The target is a Cu(+) exporting ATPase, possibly a single domain of it.

Target sequence: MTKIIMKLDTLTCPSCMTKIEGALNKMDGVKGVKVLFNASKIKAEVEPEIKGEALKQTVENLGYTVKDLKTKVSES

Starting minibinder sequence: SEEAELEEELVRMAARLLRRRAGRRVSRRLRRVLRRIVRKLMRIMRRAGPHSRRETRMFVRRTMEEIIEMAFERLGEGASDAELERELARMALQ

Modelled complex:
Amino acid sequence: MTKIIMKLDTLTCPSCMTKIEGALNKMDGVKGVKVLFNASKIKAEVEPEIKGEALKQTVENLGYTVKDLKTKVSES
Amino acid sequence: SEEAELEEELVRMAARLLRRRAGRRVSRRLRRVLRRIVRKLMRIMRRAGPHSRRETRMFVRRTMEEIIEMAFERLGEGASDAELERELARMALQ
């Protein structure tokens, strides 16, 4: 599994969490998504062939700015 | 009041989360800091528009778990009550 971490502009609305999680969980190969409200971060676990840019594009299409994207290989 | 009852419920929940993570009882000082964070999170929910008690509980639970875990990531597993208090208070002000 690959872990994708995206840093966003500061989140001010709790509904953002549900909206982002819903959209990302619909994507093929996305296995888990958690939005961290306080940190303004998205953590996603994806299959190895999934590119982080695809997740970033989906988030930006919802109207949120992705300031940074990191990819890590993780089993946890 | 209904709001005061919800606040107390959420503070009890936050204390349980911290107790579970720390492996020890939550001091009165730590409980006061948790209340400050709970109040902040409740204000965020109120400003965001209409919502149910269930939505507030879920938001507070998830975000409190995040905050507690982040405090231990910064401080280490052997964090003292004083270190936890300072770190959680710092997060409450942001």

All structures and binding outcomes described here are computational predictions, and none has been measured.

Q: Step 1 makes the mutation p.Glu66Arg in helix 3 of the starting binder, which is the incumbent, or best design so far. What happens?

A: The modelled interface deteriorates sharply. Binder Glu66 lies against target Leu36 and Asn38 and hydrogen-bonds to the backbone of Phe37, Asn38 and Ala39. With arginine, the binder cannot be placed reliably. A carboxylate accepts hydrogen bonds from backbone NH groups, whereas arginine's side chain is a donor, which probably explains the loss.

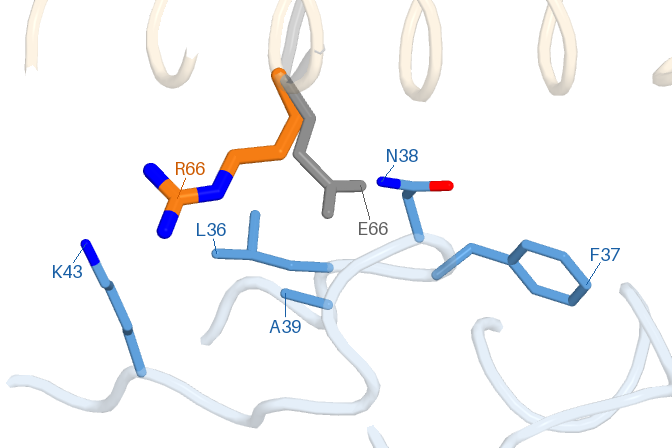
The binder mutation p.Glu66Arg is overlaid on the earlier pose, with the old side chain gray, the new one orange, and target Leu36, Phe37, Asn38, Ala39 and Lys43 blue. Here and below, any dashes link polar atoms that lie close in one sampled model; the text counts only contacts that most of the models share.

Q: Step 2 tries p.Met91Leu in the binder's helix 4. How does it compare?

A: The modelled interface is essentially unchanged, so the incumbent stays. Met91 has no consistent contact with the target, and leucine only grazes target Asn38. Exchanging hydrophobic side chains here seems to matter little in this design.

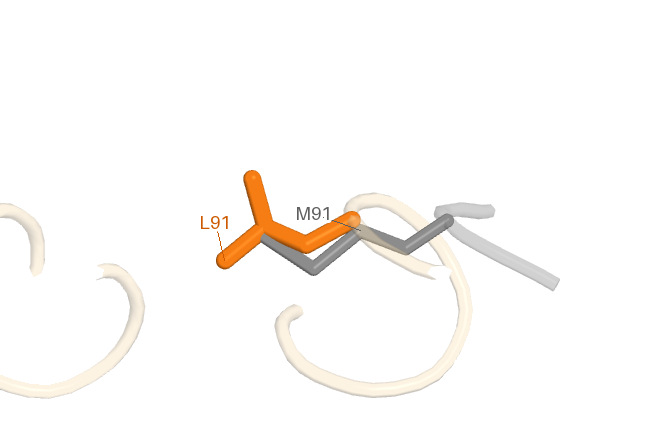
The binder mutation p.Met91Leu is seen up close.

Q: What comes of step 3, p.Gly23Arg + p.Met58Tyr + p.Ala82Glu?

A: The modelled interface improves, and all three mutations enter the new incumbent. Binder positions 23, in a loop, and 82, in helix 4, have no lasting target contact before or after. On helix 3, Tyr58 just reaches target Glu21, where methionine had no regular partner. So faint a contact hardly explains the gain, and no single mutation can be credited.

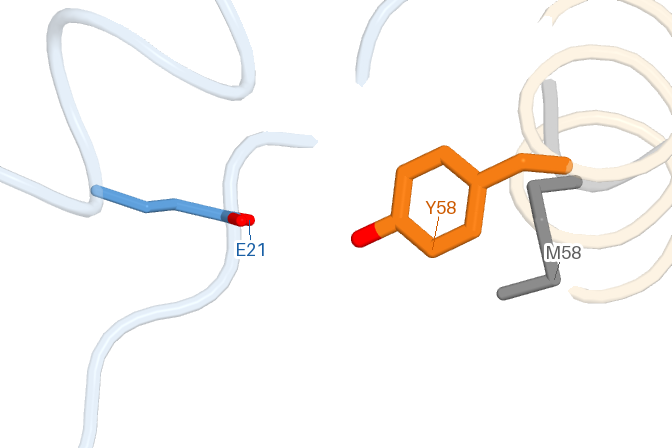
The binder mutation p.Met58Tyr is shown with target Glu21.

Q: Step 4 applies p.Met91Leu to this new incumbent. What is the result?

A: There is no appreciable change in the modelled interface, and methionine stays. As before, binder Leu91 brushes target Asn38 while Met91 makes no dependable contact.

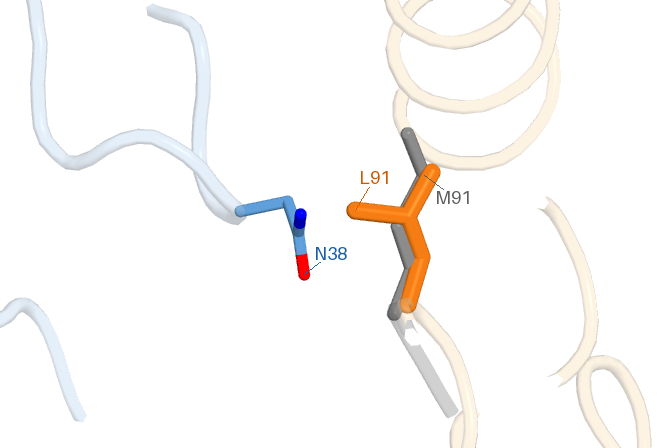
The binder mutation p.Met91Leu appears beside target Asn38.

Q: How does the binder fare in step 5, with p.Arg62Phe in helix 3?

A: The modelled interface deteriorates greatly. Binder Arg62 rests against target Met17, forms a salt bridge with Glu21 and hydrogen-bonds to the backbone of Val35. Phenylalanine, lacking both charge and side-chain donors, keeps only a glancing contact with Met17. Binder Tyr58 gains a hydrogen bond to Glu21, apparently too little to replace the lost interactions. Arg62 is retained.

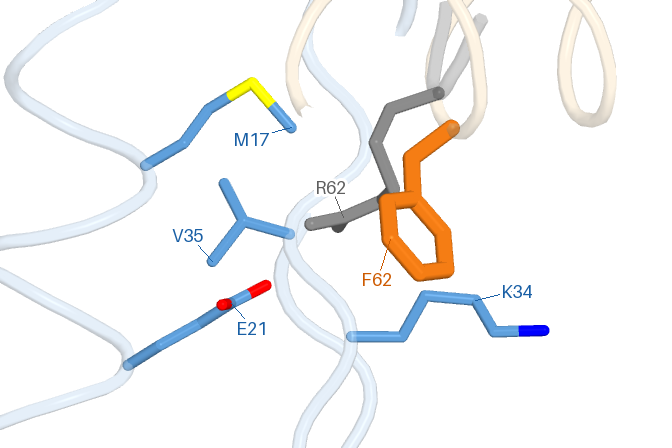
Target Met17, Glu21, Lys34 and Val35 are drawn around the binder mutation p.Arg62Phe.

Q: Step 6 places p.Ile44Phe in helix 2. What does the aromatic ring do?

A: It brings a large deterioration in the modelled interface, and Ile44 stays. The binder's isoleucine nestles against target Pro14 and Phe37. Phenylalanine keeps those partners and also reaches Thr12 and Cys13, so lost contacts are not the explanation. The ring may be too bulky to sit comfortably here. Touching more of the target need not mean fitting it better.

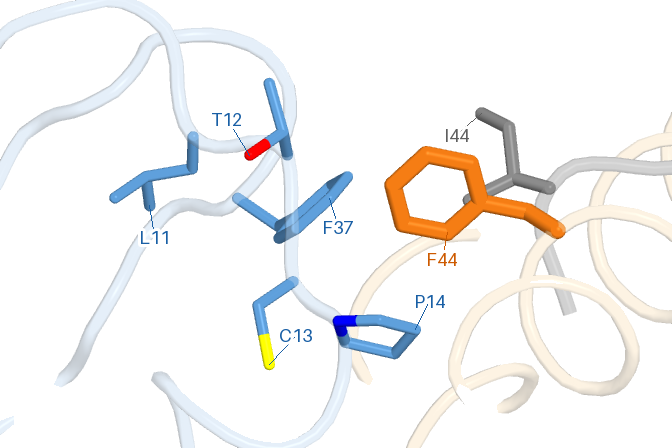
The binder mutation p.Ile44Phe is shown with target Leu11, Thr12, Cys13, Pro14 and Phe37.

Q: What follows from step 7, p.Ala48Leu + p.Phe59Val + p.Ile67Pro?

A: The modelled interface deteriorates severely, and the set is dropped. In the incumbent, Ala48 of helix 2 meets target Pro14. On helix 3, Phe59 covers target Pro14, Met17 and Phe37, and Ile67 leans on Asn38. The variant has no trustworthy bound arrangement. Leucine could crowd Pro14, valine could leave a hydrophobic gap, and proline could distort the helix, but their effects cannot be separated.

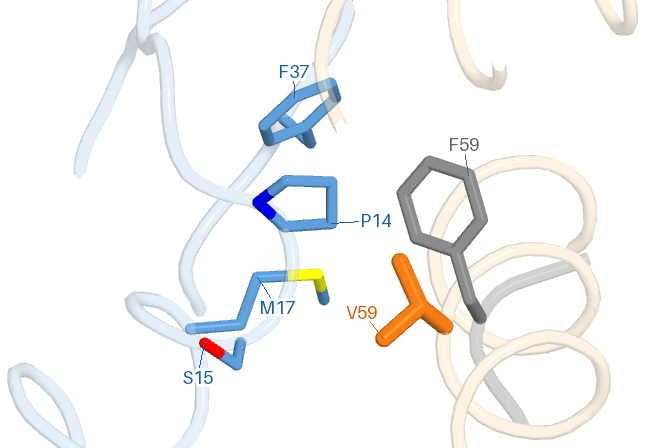
The binder mutation p.Phe59Val appears with target Pro14, Ser15, Met17 and Phe37.

Q: Step 8 shortens a side chain in helix 4 with p.Glu85Asp. What is the effect?

A: The modelled interface holds level, and the incumbent remains. Neither residue at binder position 85 engages the target consistently, and the negative charge is preserved, so there is probably little to disturb.

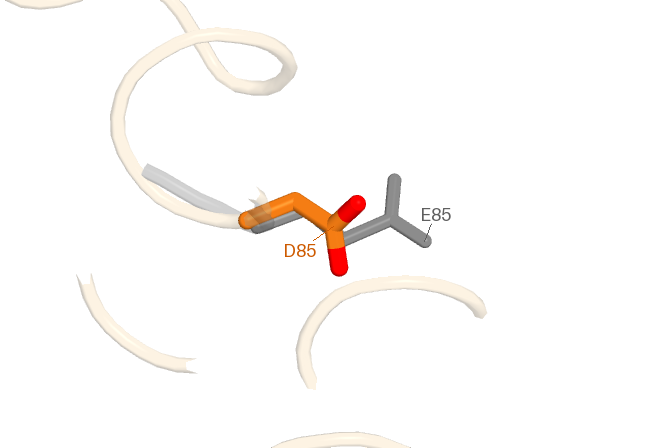
This close view shows p.Glu85Asp in the binder.

Q: How does step 9, p.Thr63Val in helix 3, turn out?

A: The modelled interface improves, and Val63 is carried forward. Binder Thr63 only skims target Phe37 and Asn38, whereas valine settles against Phe37. The two side chains have nearly the same shape, but valine has a methyl group in place of the hydroxyl. A fully nonpolar surface plausibly suits the target's aromatic ring better.

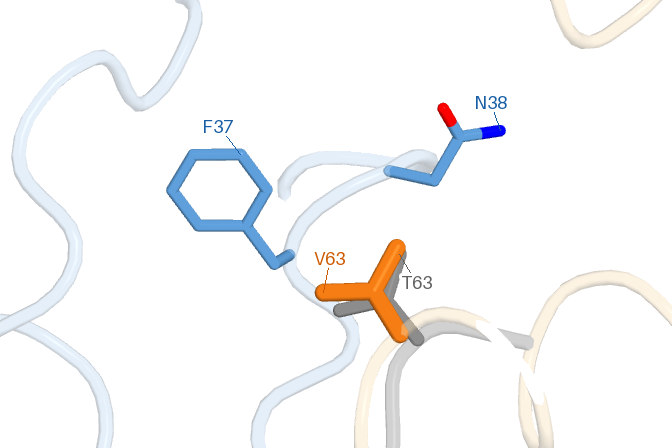
Target Phe37 and Asn38 accompany the binder mutation p.Thr63Val.

Q: With Val63 in place, step 10 repeats p.Glu85Asp. What happens now?

A: The modelled interface is again about the same, so Glu85 stays. Binder position 85 still has no persistent target contact with either acidic side chain.

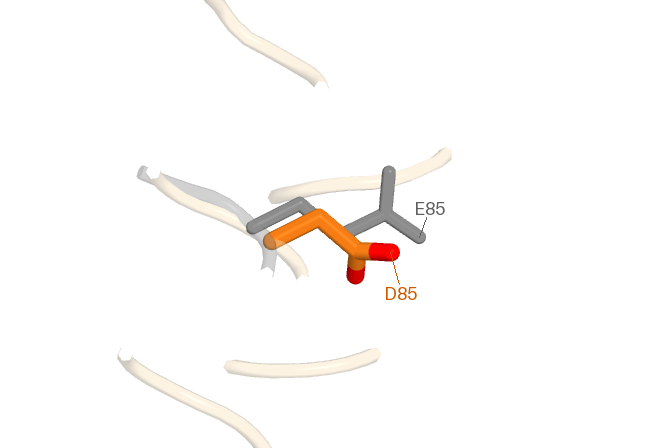
The binder's old and new side chains are shown for p.Glu85Asp.

Q: Step 11 introduces p.Ile67Val in helix 3. Where does that leave the design?

A: It leaves the modelled interface much as it was, and the incumbent keeps Ile67. Both binder residues sit against target Asn38. Valine is similarly branched and hydrophobic, so isoleucine's extra carbon appears dispensable for this contact.

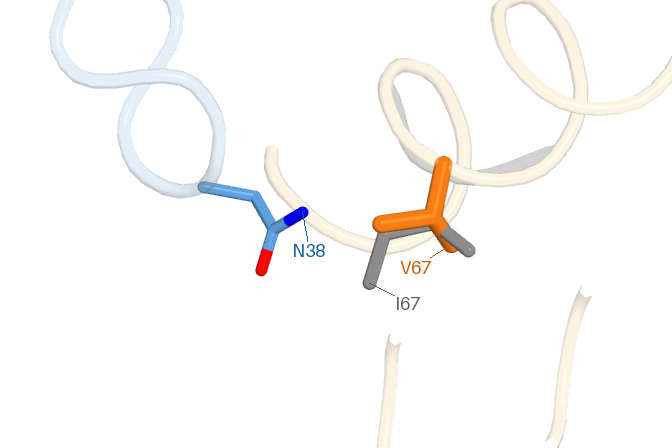
The binder mutation p.Ile67Val is drawn next to target Asn38.

Q: In step 12, p.Arg62Lys exchanges one basic residue for another. How does it fare?

A: The modelled interface deteriorates sharply, and arginine stays. Binder Lys62 preserves the contact with target Met17 and the salt bridge to Glu21, but loses the hydrogen bond to the Val35 backbone. Binder Tyr58 again picks up a hydrogen bond to Glu21 without rescuing the design. Since phenylalanine also loses the Val35 bond, the likely requirement is arginine's broad guanidinium group, which can engage an acid and a backbone carbonyl at once.

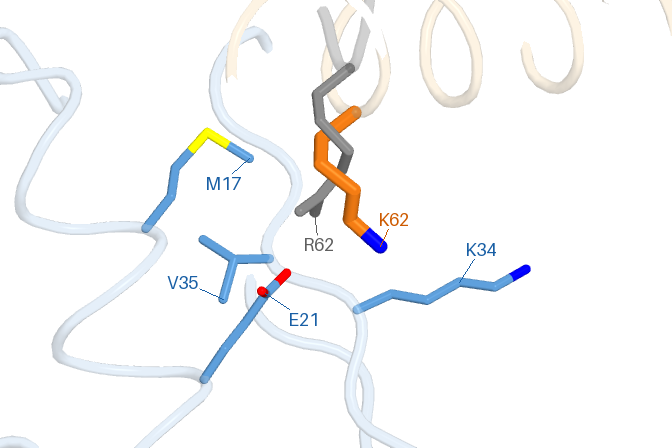
The binder mutation p.Arg62Lys is shown among target Met17, Glu21, Lys34 and Val35.

Q: What does step 13, p.Arg23Gly + p.Val63Thr + p.Glu65Arg, produce?

A: A large deterioration of the modelled interface follows, and nothing is kept. Binder positions 23 and 65, the latter in helix 3, have no stable target contact in either form, and Thr63 here lies against target Phe37 as valine does. The contacts therefore do not explain the loss. Undoing earlier mutations may contribute, as may reversing the charge next to binder Glu66.

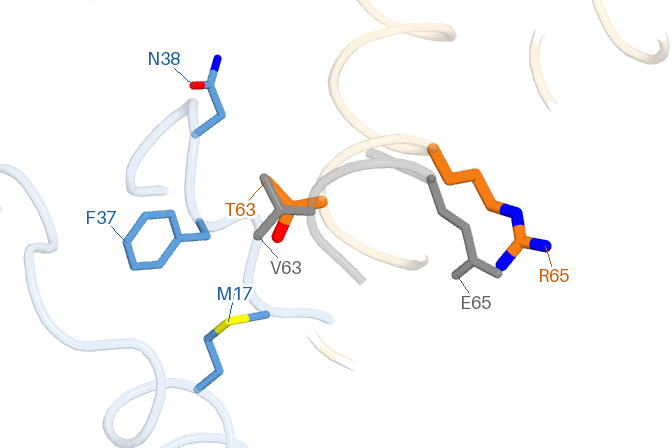
The binder mutations p.Val63Thr + p.Glu65Arg appear with target Met17, Phe37 and Asn38.

Q: Step 14 combines p.Ala4Glu + p.Val63Ala + p.Met91Leu. What is the outcome?

A: The modelled interface deteriorates, and the incumbent stands. Binder position 4, in helix 1, has no regular target partner either way. Ala63 gives up the packing against target Phe37, although its backbone hydrogen-bonds to Asn38, and binder Glu66 also gains a bond to Asn38. Leu91 loses the light touch that Met91 now has on that residue. Reduced cover of Phe37 would fit step 9, but the cause is not isolated.

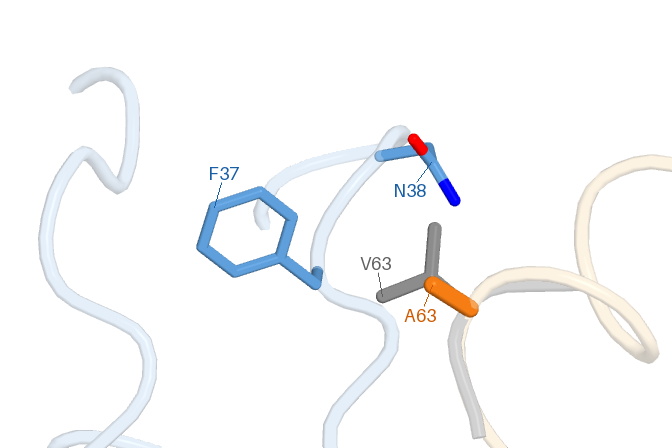
The binder mutation p.Val63Ala is pictured with target Phe37 and Asn38.

Q: How does the design respond to step 15, p.Met45Tyr + p.Phe59Tyr + p.Arg62Met?

A: Its modelled interface deteriorates greatly, and the mutations are discarded. No convincing placement on the target emerges. Binder Met45, in helix 2, and Phe59 normally meet target Pro14, where tyrosines would add bulk and polar hydroxyls. Methionine at 62 cannot reproduce arginine's polar bonds to target Glu21 and Val35. Steps 5 and 12 suggest that losing arginine could suffice, so the tyrosines cannot be judged individually.

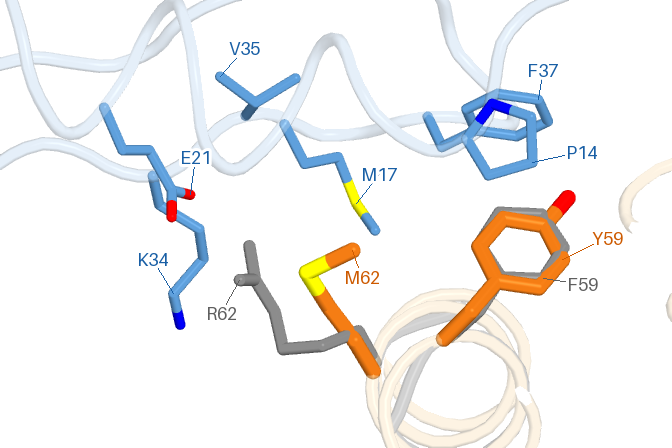
The binder mutations p.Phe59Tyr + p.Arg62Met are overlaid on the earlier pose, with target Pro14, Met17, Glu21, Lys34, Val35 and Phe37.

Q: Step 16 makes p.Met45Leu alone. What does it bring?

A: The modelled interface deteriorates, so Met45 remains. Both binder side chains lie against target Pro14, leaving no obvious explanation in the contacts. Flexible, unbranched methionine may simply follow the proline ring more closely.

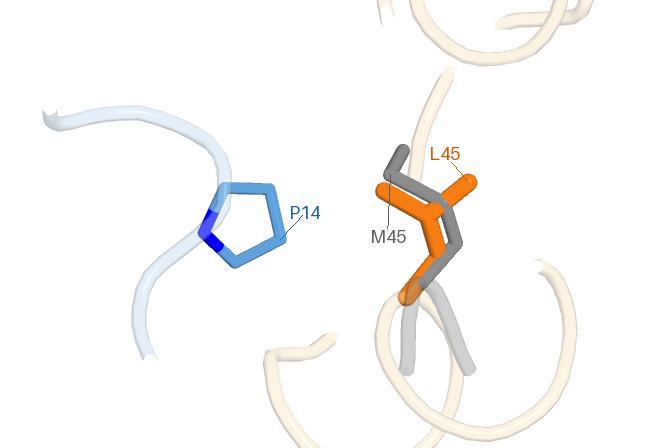
Target Pro14 is drawn beside the binder mutation p.Met45Leu.

Q: Step 17 applies p.Met91Leu by itself to the current incumbent. How does it compare?

A: This time the modelled interface improves, and Leu91 is adopted. Where binder Met91 only grazes target Asn38, Leu91 hydrogen-bonds to it through its backbone, and binder Met70 comes to rest against target Ala39. Leucine's side chain cannot make such a bond, so a small shift in seating seems likely. The mutation was neutral in steps 2 and 4, and the only sequence difference from step 4 is Val63, suggesting that the benefit depends on that residue.

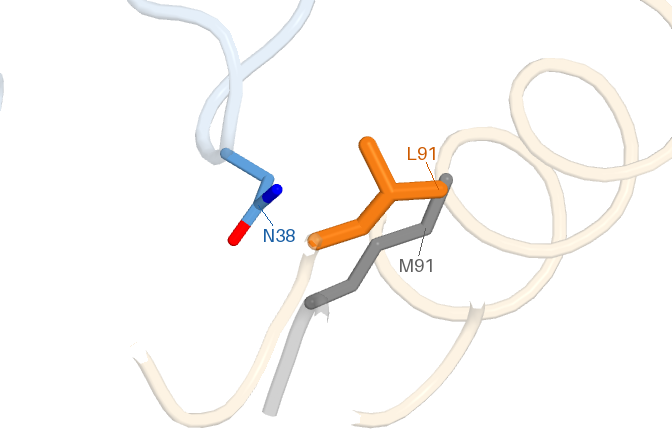
The binder mutation p.Met91Leu is shown with target Asn38.

Q: What happens in step 18, with p.Ile44Val + p.Ala48Lys + p.Phe59Met?

A: The modelled interface deteriorates severely, and the incumbent is kept. All three original binder residues touch target Pro14, with Ile44 and Phe59 also meeting Phe37, and the variant has no reliable position on the target. A shorter side chain, a long charged one and the loss of an aromatic ring could each disrupt this hydrophobic cluster, though their shares are unknown.

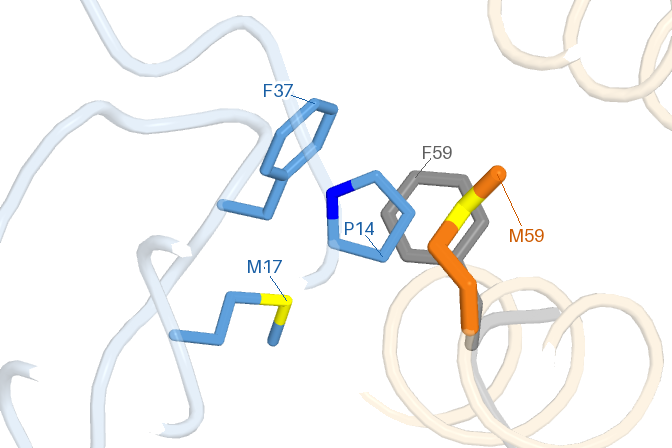
The binder mutation p.Phe59Met appears with target Pro14, Met17 and Phe37.

The best design overall is the incumbent from step 17, carrying p.Gly23Arg + p.Met58Tyr + p.Thr63Val + p.Ala82Glu + p.Met91Leu. Its modelled interface is greatly improved over the start and is predicted with confidence.

Final sequence: SEEAELEEELVRMAARLLRRRARRRVSRRLRRVLRRIVRKLMRIMRRAGPHSRRETRYFVRRVMEEIIEMAFERLGEGASDEELERELARLALQ

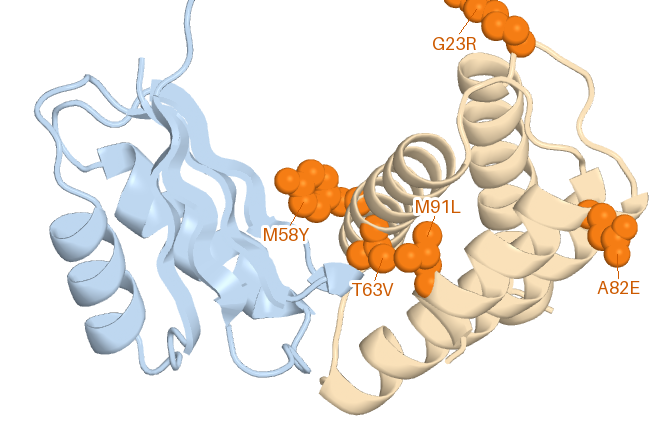
The whole final complex is shown with the target pale blue, the binder pale orange, and side chains that differ from the start as orange spheres.

Against this target, the predictions favor a closely fitted hydrophobic cluster beside precise polar anchors. Binder Ile44, Met45, Ala48, Phe59 and Val63 cover the target patch formed by Pro14, Met17 and Phe37. Single mutations support isoleucine over phenylalanine at 44, methionine over leucine at 45, and valine over threonine at 63. A small residue at 48 and a nonpolar ring at 59 are supported only by combined mutations.

The favored anchors are binder Arg62, linking target Glu21 and the Val35 backbone, and binder Glu66, bonding to the target backbone from Phe37 to Ala39. Nearby, either isoleucine or valine serves at binder position 67 against target Asn38, Met70 meets target Ala39, and leucine is preferred at 91 once Val63 is present. Binder Arg23, Tyr58 and Glu82 help as a group, for unclear reasons.

The predictions argue against reversing the charge at 66, replacing Arg62 even with lysine, adding aromatic bulk at 44, or reshaping several residues around target Pro14 at once.